The starting design was a 112-residue nanobody set against a DUF6894 domain-containing protein from Methylobacterium. Its binding effects, like its complex structures, were all computed rather than measured.

Target sequence: MPLFYFHLHALSKLRQDEIGLELDSVEAAYLAAYHSVPGVAAELVREGLDPSQFKYVITNAKDRHLMTLPFSEALGAKVR

Starting nanobody: EVQLVESGGGLVQAGGSLRLSCVASGITSDDFPLAWYRQPPGNERDWVATIVKDFPGYADSVKGRFTVSRDNAKNTLYLQMNSLEPEDTATYYCWDLDNEIWGQGTLVTVSS

Predicted complex (target, then binder):
């Protein structure tokens, strides 16, 4: 199965995923990212950060950009 | 043997619009993911947009101006480009994420 990486981006910061996850498809990777957002957002809040400023950038093993998932879209609300 | 053929490129004035098409053939699955990339003159290919099922994703530089969509009955990926800027000048490529196959590209030139 292909390896997908889920890098966490905010404006000037990058939290790189160095482990990855083996999944069947880009759709599976997108859904895995989507389902992880509430938990990661809670961790960001505990760190004093605004989750709405974050997004996942999903890449393959060759660092090819496959898809982006803003936390604001995954949480279903726009932060105002 | 998957083949991707882009079309719809051309010369357009800044502020104008174009619609690109990518026709996929030789595909054995109806749900394969496709993406748009672009290569500005003298630069690397940059990701523009991906659509997975009904979920689109966009690069920050094109969000709000470009819309990616897909017609599975025609095996065709579309990119509607509005409010075009000279910085959008590039060769636009369709890319099959699962098979890692590129189309030949279609040139978009945006004049100021």
């Amino acid at each position: 199965m292909p390896l997908f990486y889920f890098h966490l981006h905010a404006l000037s910061k990058l939290r790189q995923d160095e482990i990855g996850l083996e999944l069947d498809s880009v759709e599976a990777a997108y859904l895995a990212a989507y389902h992880s957002v509430p938990g990661v957002a809670a961790e960001l809040v505990r760190e004093g950060l605004d989750p709405s400023q974050f997004k996942y950038v999903i890449t393959n093993a060759k660092d090819r950009h496959l898809m982006t998932l803003p936390f604001s879209e995954a949480l279903g609300a726009k932060v105002r | 043997e998957v083949q991707l053929v882009e079309s719809g490129g051309g010369l357009v004035q800044a502020g104008g619009s174009l619609r690109l098409s990518c026709v996929a053939s030789g595909i054995t699955s109806d749900d394969f993911p496709l993406a748009w990339y672009r290569q500005p003159p003298g630069n690397e290919r940059d990701w523009v947009a991906t659509i997975v099922k009904d979920f689109p994703g966009y690069a920050d530089s094109v969000k709000g101006r470009f819309t990616v969509s897909r017609d599975n009955a025609k095996n065709t990926l579309y990119l509607q480009m509005n409010s075009l800027e000279p910085e959008d000048t590039a060769t636009y490529y369709c890319w099959d994420l699962d098979n890692e196959i590129w189309g030949q590209g279609t040139l978009v030139t945006v004049s100021s």

Residues are numbered sequentially along each chain, not by an antibody scheme. The nanobody lay across a helix and a strand of the target. On the helix, its Pro33 and Leu97 met the target's Val26, Val52 and Lys53 met Glu27, and Phe55 met Tyr30. Along the strand and the loop leading into it, the binder's Tyr37, Trp47, Thr50, Trp95 and Trp102 covered the target from Arg64 to Thr68. Salt bridges joined the binder's Asp60, Lys63 and Glu100 to the target's Lys55, Glu73 and Lys62, respectively. A script chose the substitutions, making each candidate from the best design so far, the incumbent.

Were the binder to take on T50N, P56L and L97G, the predicted result would be a large loss of binding. No reliable complex emerged. In CDR2, Thr50 had hydrogen-bonded to the backbone of the target's Leu66 and rested on Met67, which Pro56 grazed. In CDR3, Leu97 had lain against the target's Val26 and Leu66. Glycine gives up that hydrophobic side chain entirely, but any of the three changes could have been responsible.

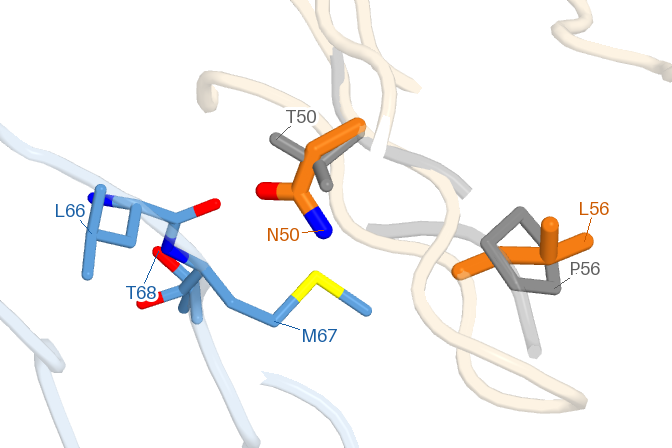
T50N and P56L overlaid on the earlier pose near target Leu66, Met67 and Thr68, with old side chains gray, new ones orange and target residues blue. Throughout, dashed lines are the polar contacts of just the one model drawn; only those that persist from model to model count as bonds in the text.

Taken on its own, D98S appeared to disfavor binding strongly in the prediction, leaving the nanobody without a convincing placement. Asp98 in CDR3 had only brushed the target's Val26, so its contacts did not explain the size of the drop. Perhaps the aspartate helped shape the loop.

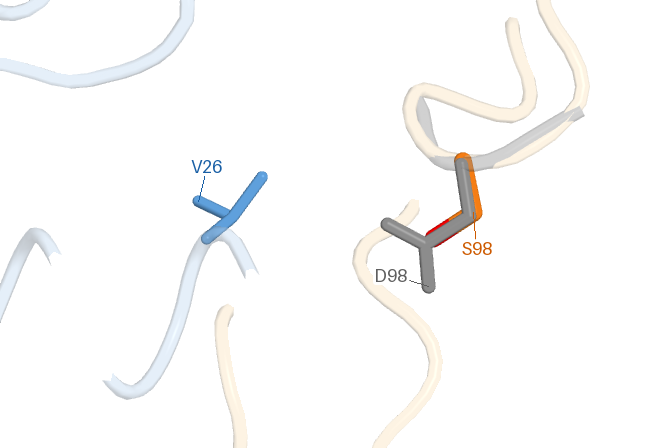
D98S overlaid on the earlier pose beside target Val26.

With K53E and L97Y, modelled binding weakened sharply, and the pose became uncertain. The binder's Lys53 had leaned on the target's Glu27, so a glutamate there would bring negative charges together. Tyrosine at 97 would also have to fit a broad ring where leucine had met the target's Val26 and Leu66. Either could have hurt.

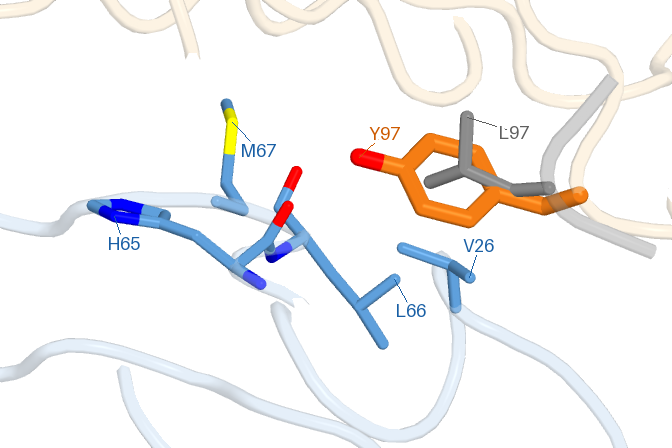
L97Y overlaid on the earlier pose among target Val26, His65, Leu66 and Met67.

When V52I went into the binder, predicted affinity for the target rose substantially. Val52 in CDR2 had touched only the target's Glu27, whereas isoleucine also reached Val26, Tyr30 and Met67. One extra carbon apparently filled a largely hydrophobic space between helix and strand. The framework's Trp47 gained packing and a backbone hydrogen bond with the target's Leu66, although Glu100 lost its salt bridge to the target's Lys62. This candidate became the incumbent.

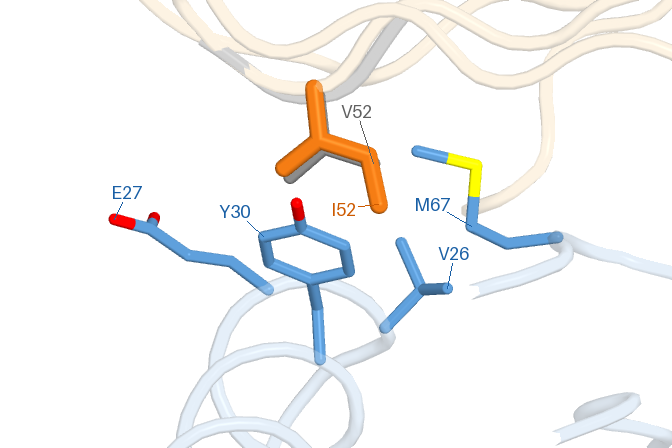
V52I with target Val26, Glu27, Tyr30 and Met67.

Next came G57H with D98L, and the predicted call was greatly reduced binding. The model offered no trustworthy pose. Gly57 in CDR2 had skimmed the target's Met67 and Thr68, where a histidine ring may have lacked room. Leucine meanwhile removed the charge of Asp98, at the edge of the target's Val26. The two effects could not be separated.

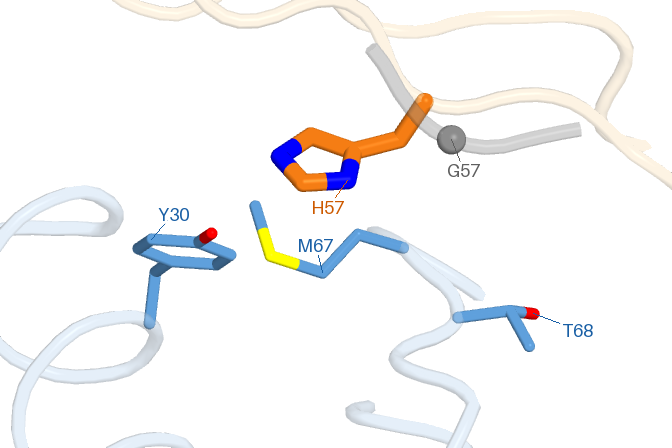
G57H with target Tyr30, Met67 and Thr68.

Were the incumbent to adopt T50N and P56L, a steep loss of binding would be expected. The complex was again unresolved, this time with Leu97 intact, so the pair did not need L97G to do damage. Asparagine may have been unable to reproduce Thr50's hydrogen bond to the target's Leu66, or replacing the rigid Pro56 may have loosened CDR2 beside the target's Met67.

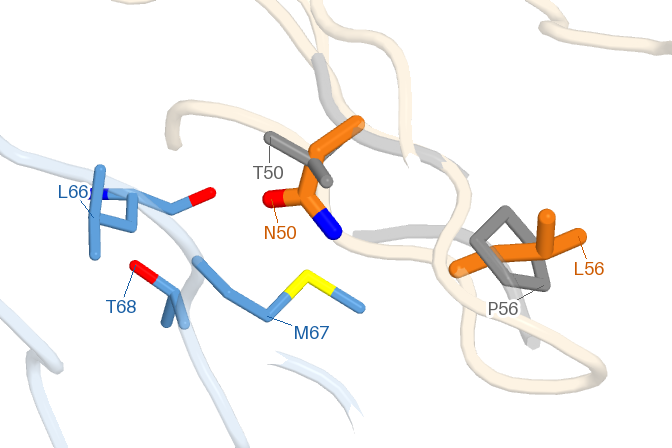
T50N and P56L overlaid on the earlier pose near target Leu66, Met67 and Thr68.

Taken as a set, D31K, I52W and L97Y appeared highly unfavorable to predicted binding, with no dependable pose. Asp31 in CDR1 had made no lasting target contact. The other substitutions put large aromatic rings where Ile52 and Leu97 had fitted around the target's Val26, making overcrowding a plausible but unproven explanation.

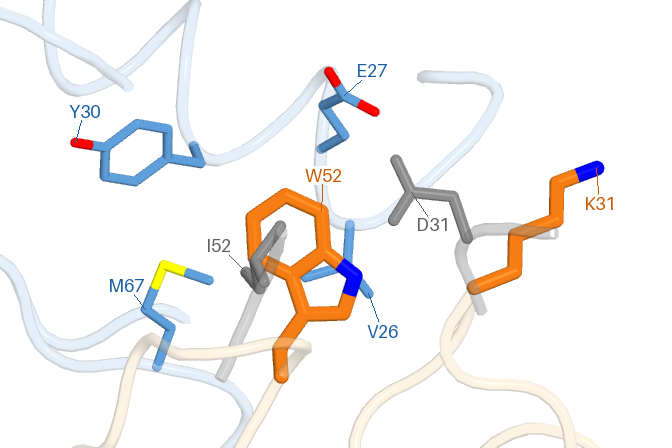
I52W and D31K with target Val26, Glu27, Tyr30 and Met67.

With T50R and F55I, computed binding fell steeply, and the nanobody could not be placed with confidence. Arginine is long and charged, an awkward replacement for a small threonine tucked against the target's Leu66 and Met67. Isoleucine also removed the flat ring that Phe55 in CDR2 had presented to the target's Tyr30.

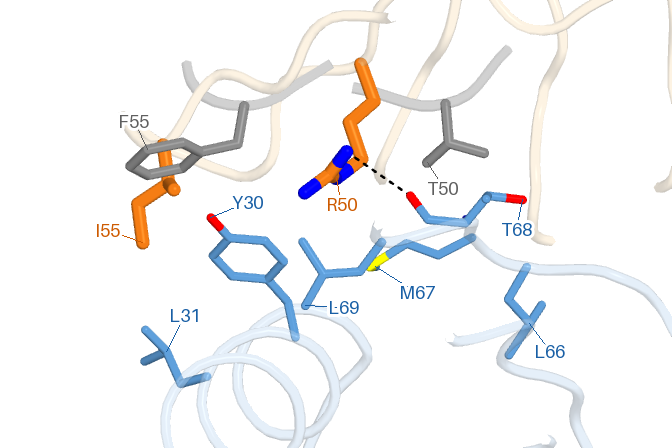
T50R and F55I with target Tyr30, Leu31 and Leu66 through Leu69.

When T50V alone was put into the binder, predicted affinity dropped heavily, and no clear complex formed. Valine is almost the same size and shape as threonine but has a methyl group in place of the hydroxyl. That suggested Thr50's hydrogen bond to the backbone of the target's Leu66 mattered, and that hydrophobic packing on Met67 could not replace it.

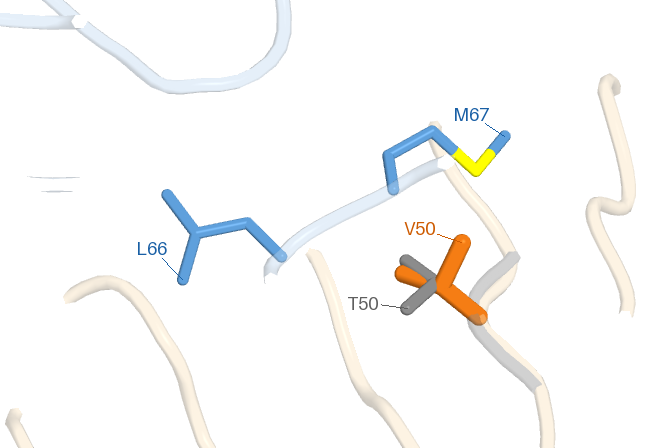
T50V overlaid on the earlier pose beside target Leu66 and Met67.

For P33R with W95G, the predicted call was essentially no change in binding. Arginine in CDR1 still lay against the target's Val26, as proline had. Glycine in CDR3 gave up Trp95's contacts with the target's Arg64 and Leu66, while the binder's Glu100 formed a salt bridge with Arg64 that may have compensated. The big ring seemed dispensable in this combination, but the incumbent stayed.

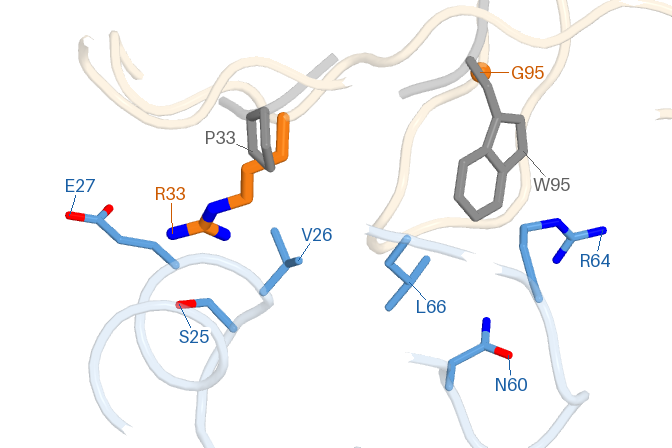
P33R and W95G with target Ser25, Val26, Glu27, Asn60, Arg64 and Leu66.

Were T50I and L97F introduced, the modelled result would be much weaker binding. No credible pose was found. Like valine, isoleucine lacks the hydroxyl with which Thr50 presumably bonded to the target's Leu66, and that alone might have accounted for the result. The effect of a phenylalanine against the target's Val26 and Leu66 therefore remained unclear.

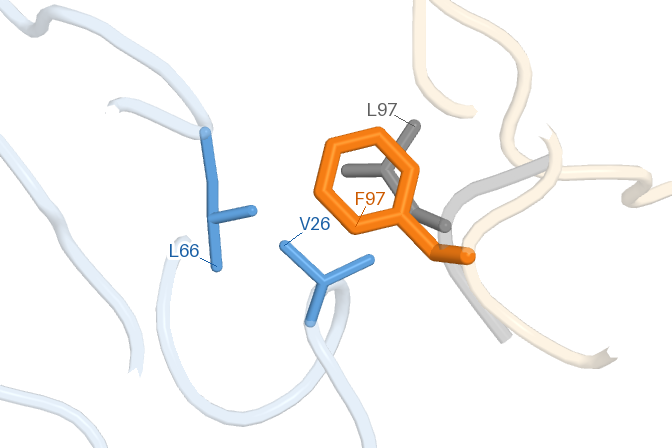
L97F overlaid on the earlier pose beside target Val26 and Leu66.

Taken together, Y58F and L97I appeared binding-neutral in the model. Position 58 in CDR2 lost its faint touch on the target's Thr68, while Ile97 met Val26 and Leu66 just as leucine had. Elsewhere, the binder's Trp47 let go of the target's Leu66, Thr50 settled against it, and Glu100 regained its salt bridge to Lys62. Neither substitution was carried forward from this candidate.

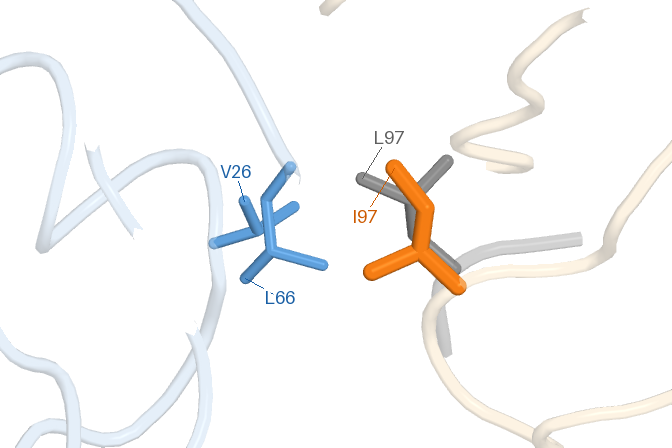
L97I with target Val26 and Leu66.

With F55H and W95F, predicted binding improved. Histidine kept a ring against the target's Tyr30 while making it more polar. The smaller phenylalanine at 95 retained the target's Arg64 but released Leu66. Nearby, the binder's Asp98 now packed against the target's Ser25 and Val26 and hydrogen-bonded to the Val26 backbone. A slimmer ring may have let CDR3 settle closer, though neither substitution was tested alone. Both entered the new incumbent.

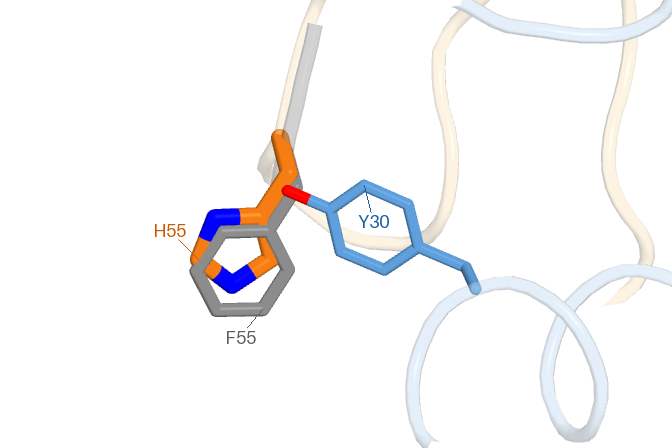
F55H with target Tyr30.

When D31H, P56I and E100Y were put into the binder, expected affinity fell. Histidine removed the negative charge of Asp31 from near the target's Glu27, seemingly a helpful change, and Ile56 grazed the target's Met67 as proline had. However, Tyr100 traded the incumbent's salt bridge with the target's Lys62 for a light touch on Asn60, and Asp98 lost its hold on Ser25 and Val26. These CDR3 losses offered the likeliest explanation.

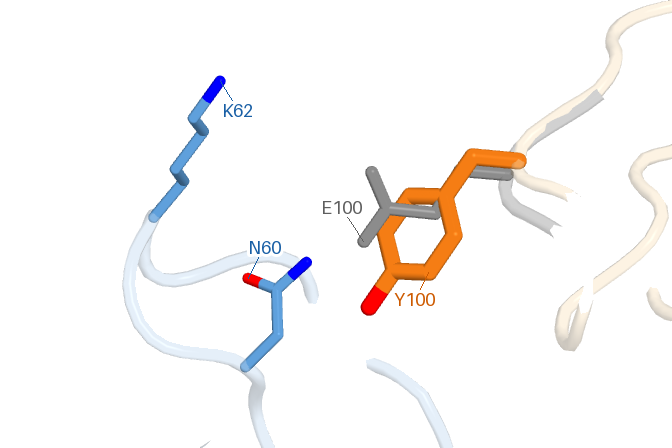
E100Y with target Asn60 and Lys62.

The next candidate paired F32I with E100D, and the predicted call was little effect on binding. Position 32 in CDR1 had no persistent target contact with either side chain. The shorter aspartate at 100 no longer bridged to the target's Lys62, and Asp98 eased off Val26 while keeping its hydrogen bond. The salt bridge thus seemed expendable, and the incumbent remained.

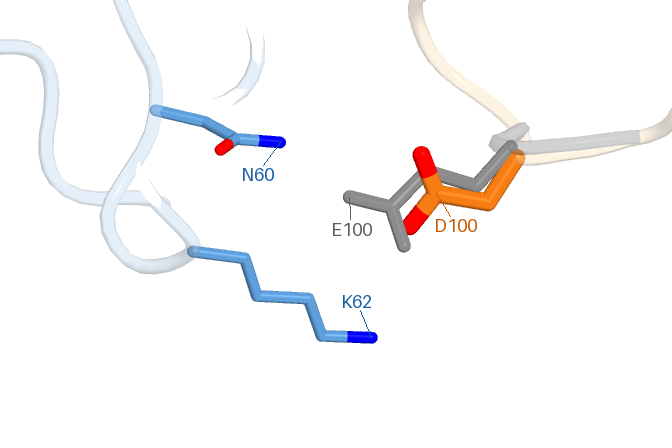
E100D with target Asn60 and Lys62.

Were the binder to carry T50N, D98G and E100Q, the predicted outcome would be a major loss of binding. The pose could not be pinned down. This candidate replaced both Thr50 and Asp98, which had hydrogen-bonded to the target's backbone at Leu66 and Val26, and neutralized the charge facing its Lys62. Positions 50 and 98 had each proved sensitive alone, making them the stronger suspects.

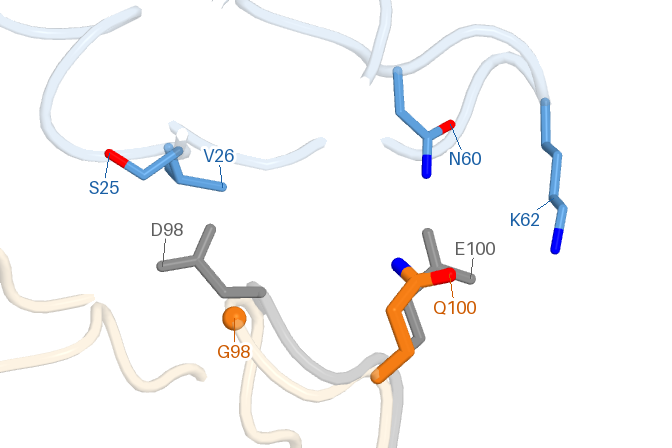
E100Q and D98G overlaid on the earlier pose near target Ser25, Val26, Asn60 and Lys62.

Taken as a group, F32I, L97I and E100D appeared to favor binding in the prediction. Ile32 stayed clear of the target, Asp100 only brushed its Lys62, Asp98 again eased off Val26, and Ile97 kept leucine's partners, Val26 and Leu66. Since F32I with E100D had been neutral, L97I seemed to make the difference here, despite bringing no gain earlier alongside Y58F. The contacts did not reveal why. All three passed into the new incumbent.

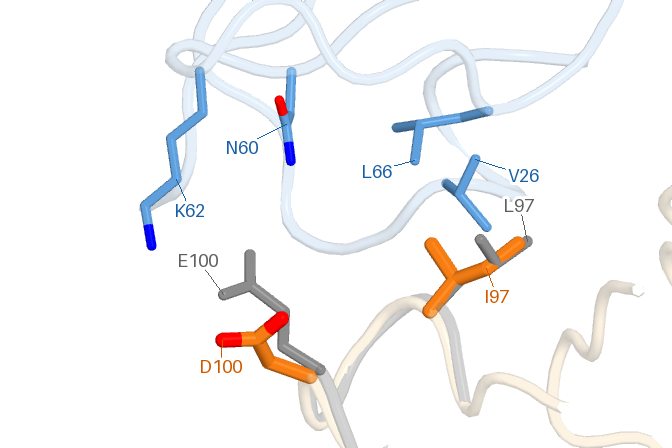
L97I and E100D with target Val26, Asn60, Lys62 and Leu66.

With I52Q, modelled binding weakened drastically, and no reliable pose remained. Ile52 had nestled among the target's Val26, Glu27, Tyr30 and Met67. Glutamine offered a flexible chain with a polar tip, probably a poor match for a site that had accommodated compact, branched hydrocarbons. The incumbent was kept.

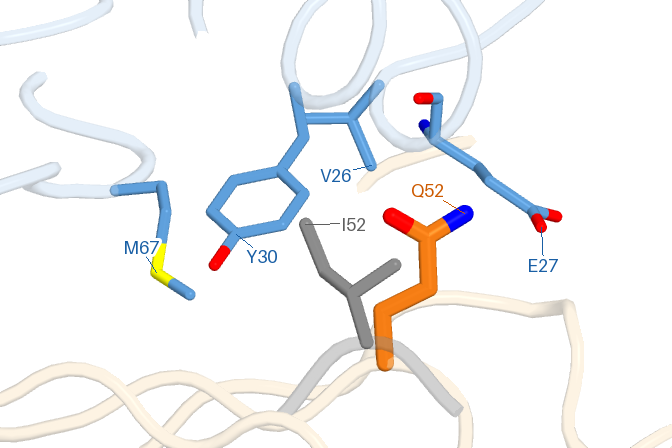
I52Q overlaid on the earlier pose among target Val26, Glu27, Tyr30 and Met67.

The best design overall carried F32I, V52I, F55H, W95F, L97I and E100D. It had a confidently modelled interface and was predicted to bind far better than the start.

Final nanobody: EVQLVESGGGLVQAGGSLRLSCVASGITSDDIPLAWYRQPPGNERDWVATIIKDHPGYADSVKGRFTVSRDNAKNTLYLQMNSLEPEDTATYYCFDIDNDIWGQGTLVTVSS

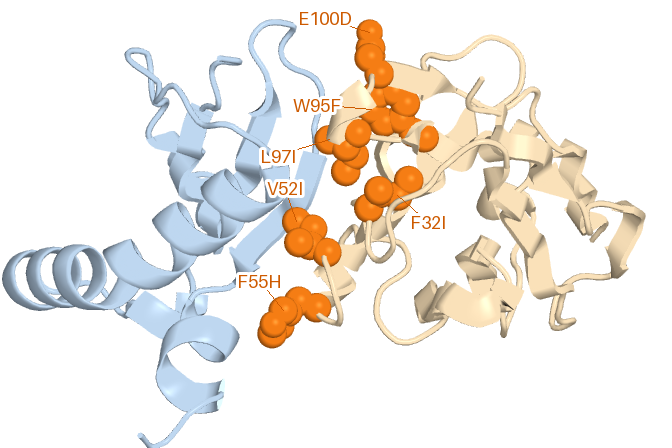
The whole final complex, with the target pale blue, the binder pale orange and side chains that differ from the start as orange spheres.

For this target, the predictions favored compact hydrophobic side chains between helix and strand, backed by hydrogen bonds to the target's backbone. Isoleucine at binder position 52 gave the clearest gain, reaching the target's Val26, Glu27, Tyr30 and Met67, and isoleucine or leucine at 97 covered Val26 and Leu66. Threonine at 50 and aspartate at 98 were best preserved, since they bonded to the Leu66 and Val26 backbones and every candidate that replaced either fared much worse.

Around that core, the favored design held a ring at 55 against the target's Tyr30, a lysine at 53 in a salt bridge with Glu27, and a phenylalanine at 95 against Arg64. The framework's Tyr37, Trp47 and Trp102 and the salt bridges from Asp60 and Lys63 persisted, though none was tested by substitution. The bridge to the target's Lys62 appeared optional. The predictions argued most directly against valine at 50, serine at 98 and glutamine at 52. Large aromatics at 52 or 97 and a negative charge facing the target's Glu27 at 53 also looked worth avoiding, though they were only tried alongside other changes.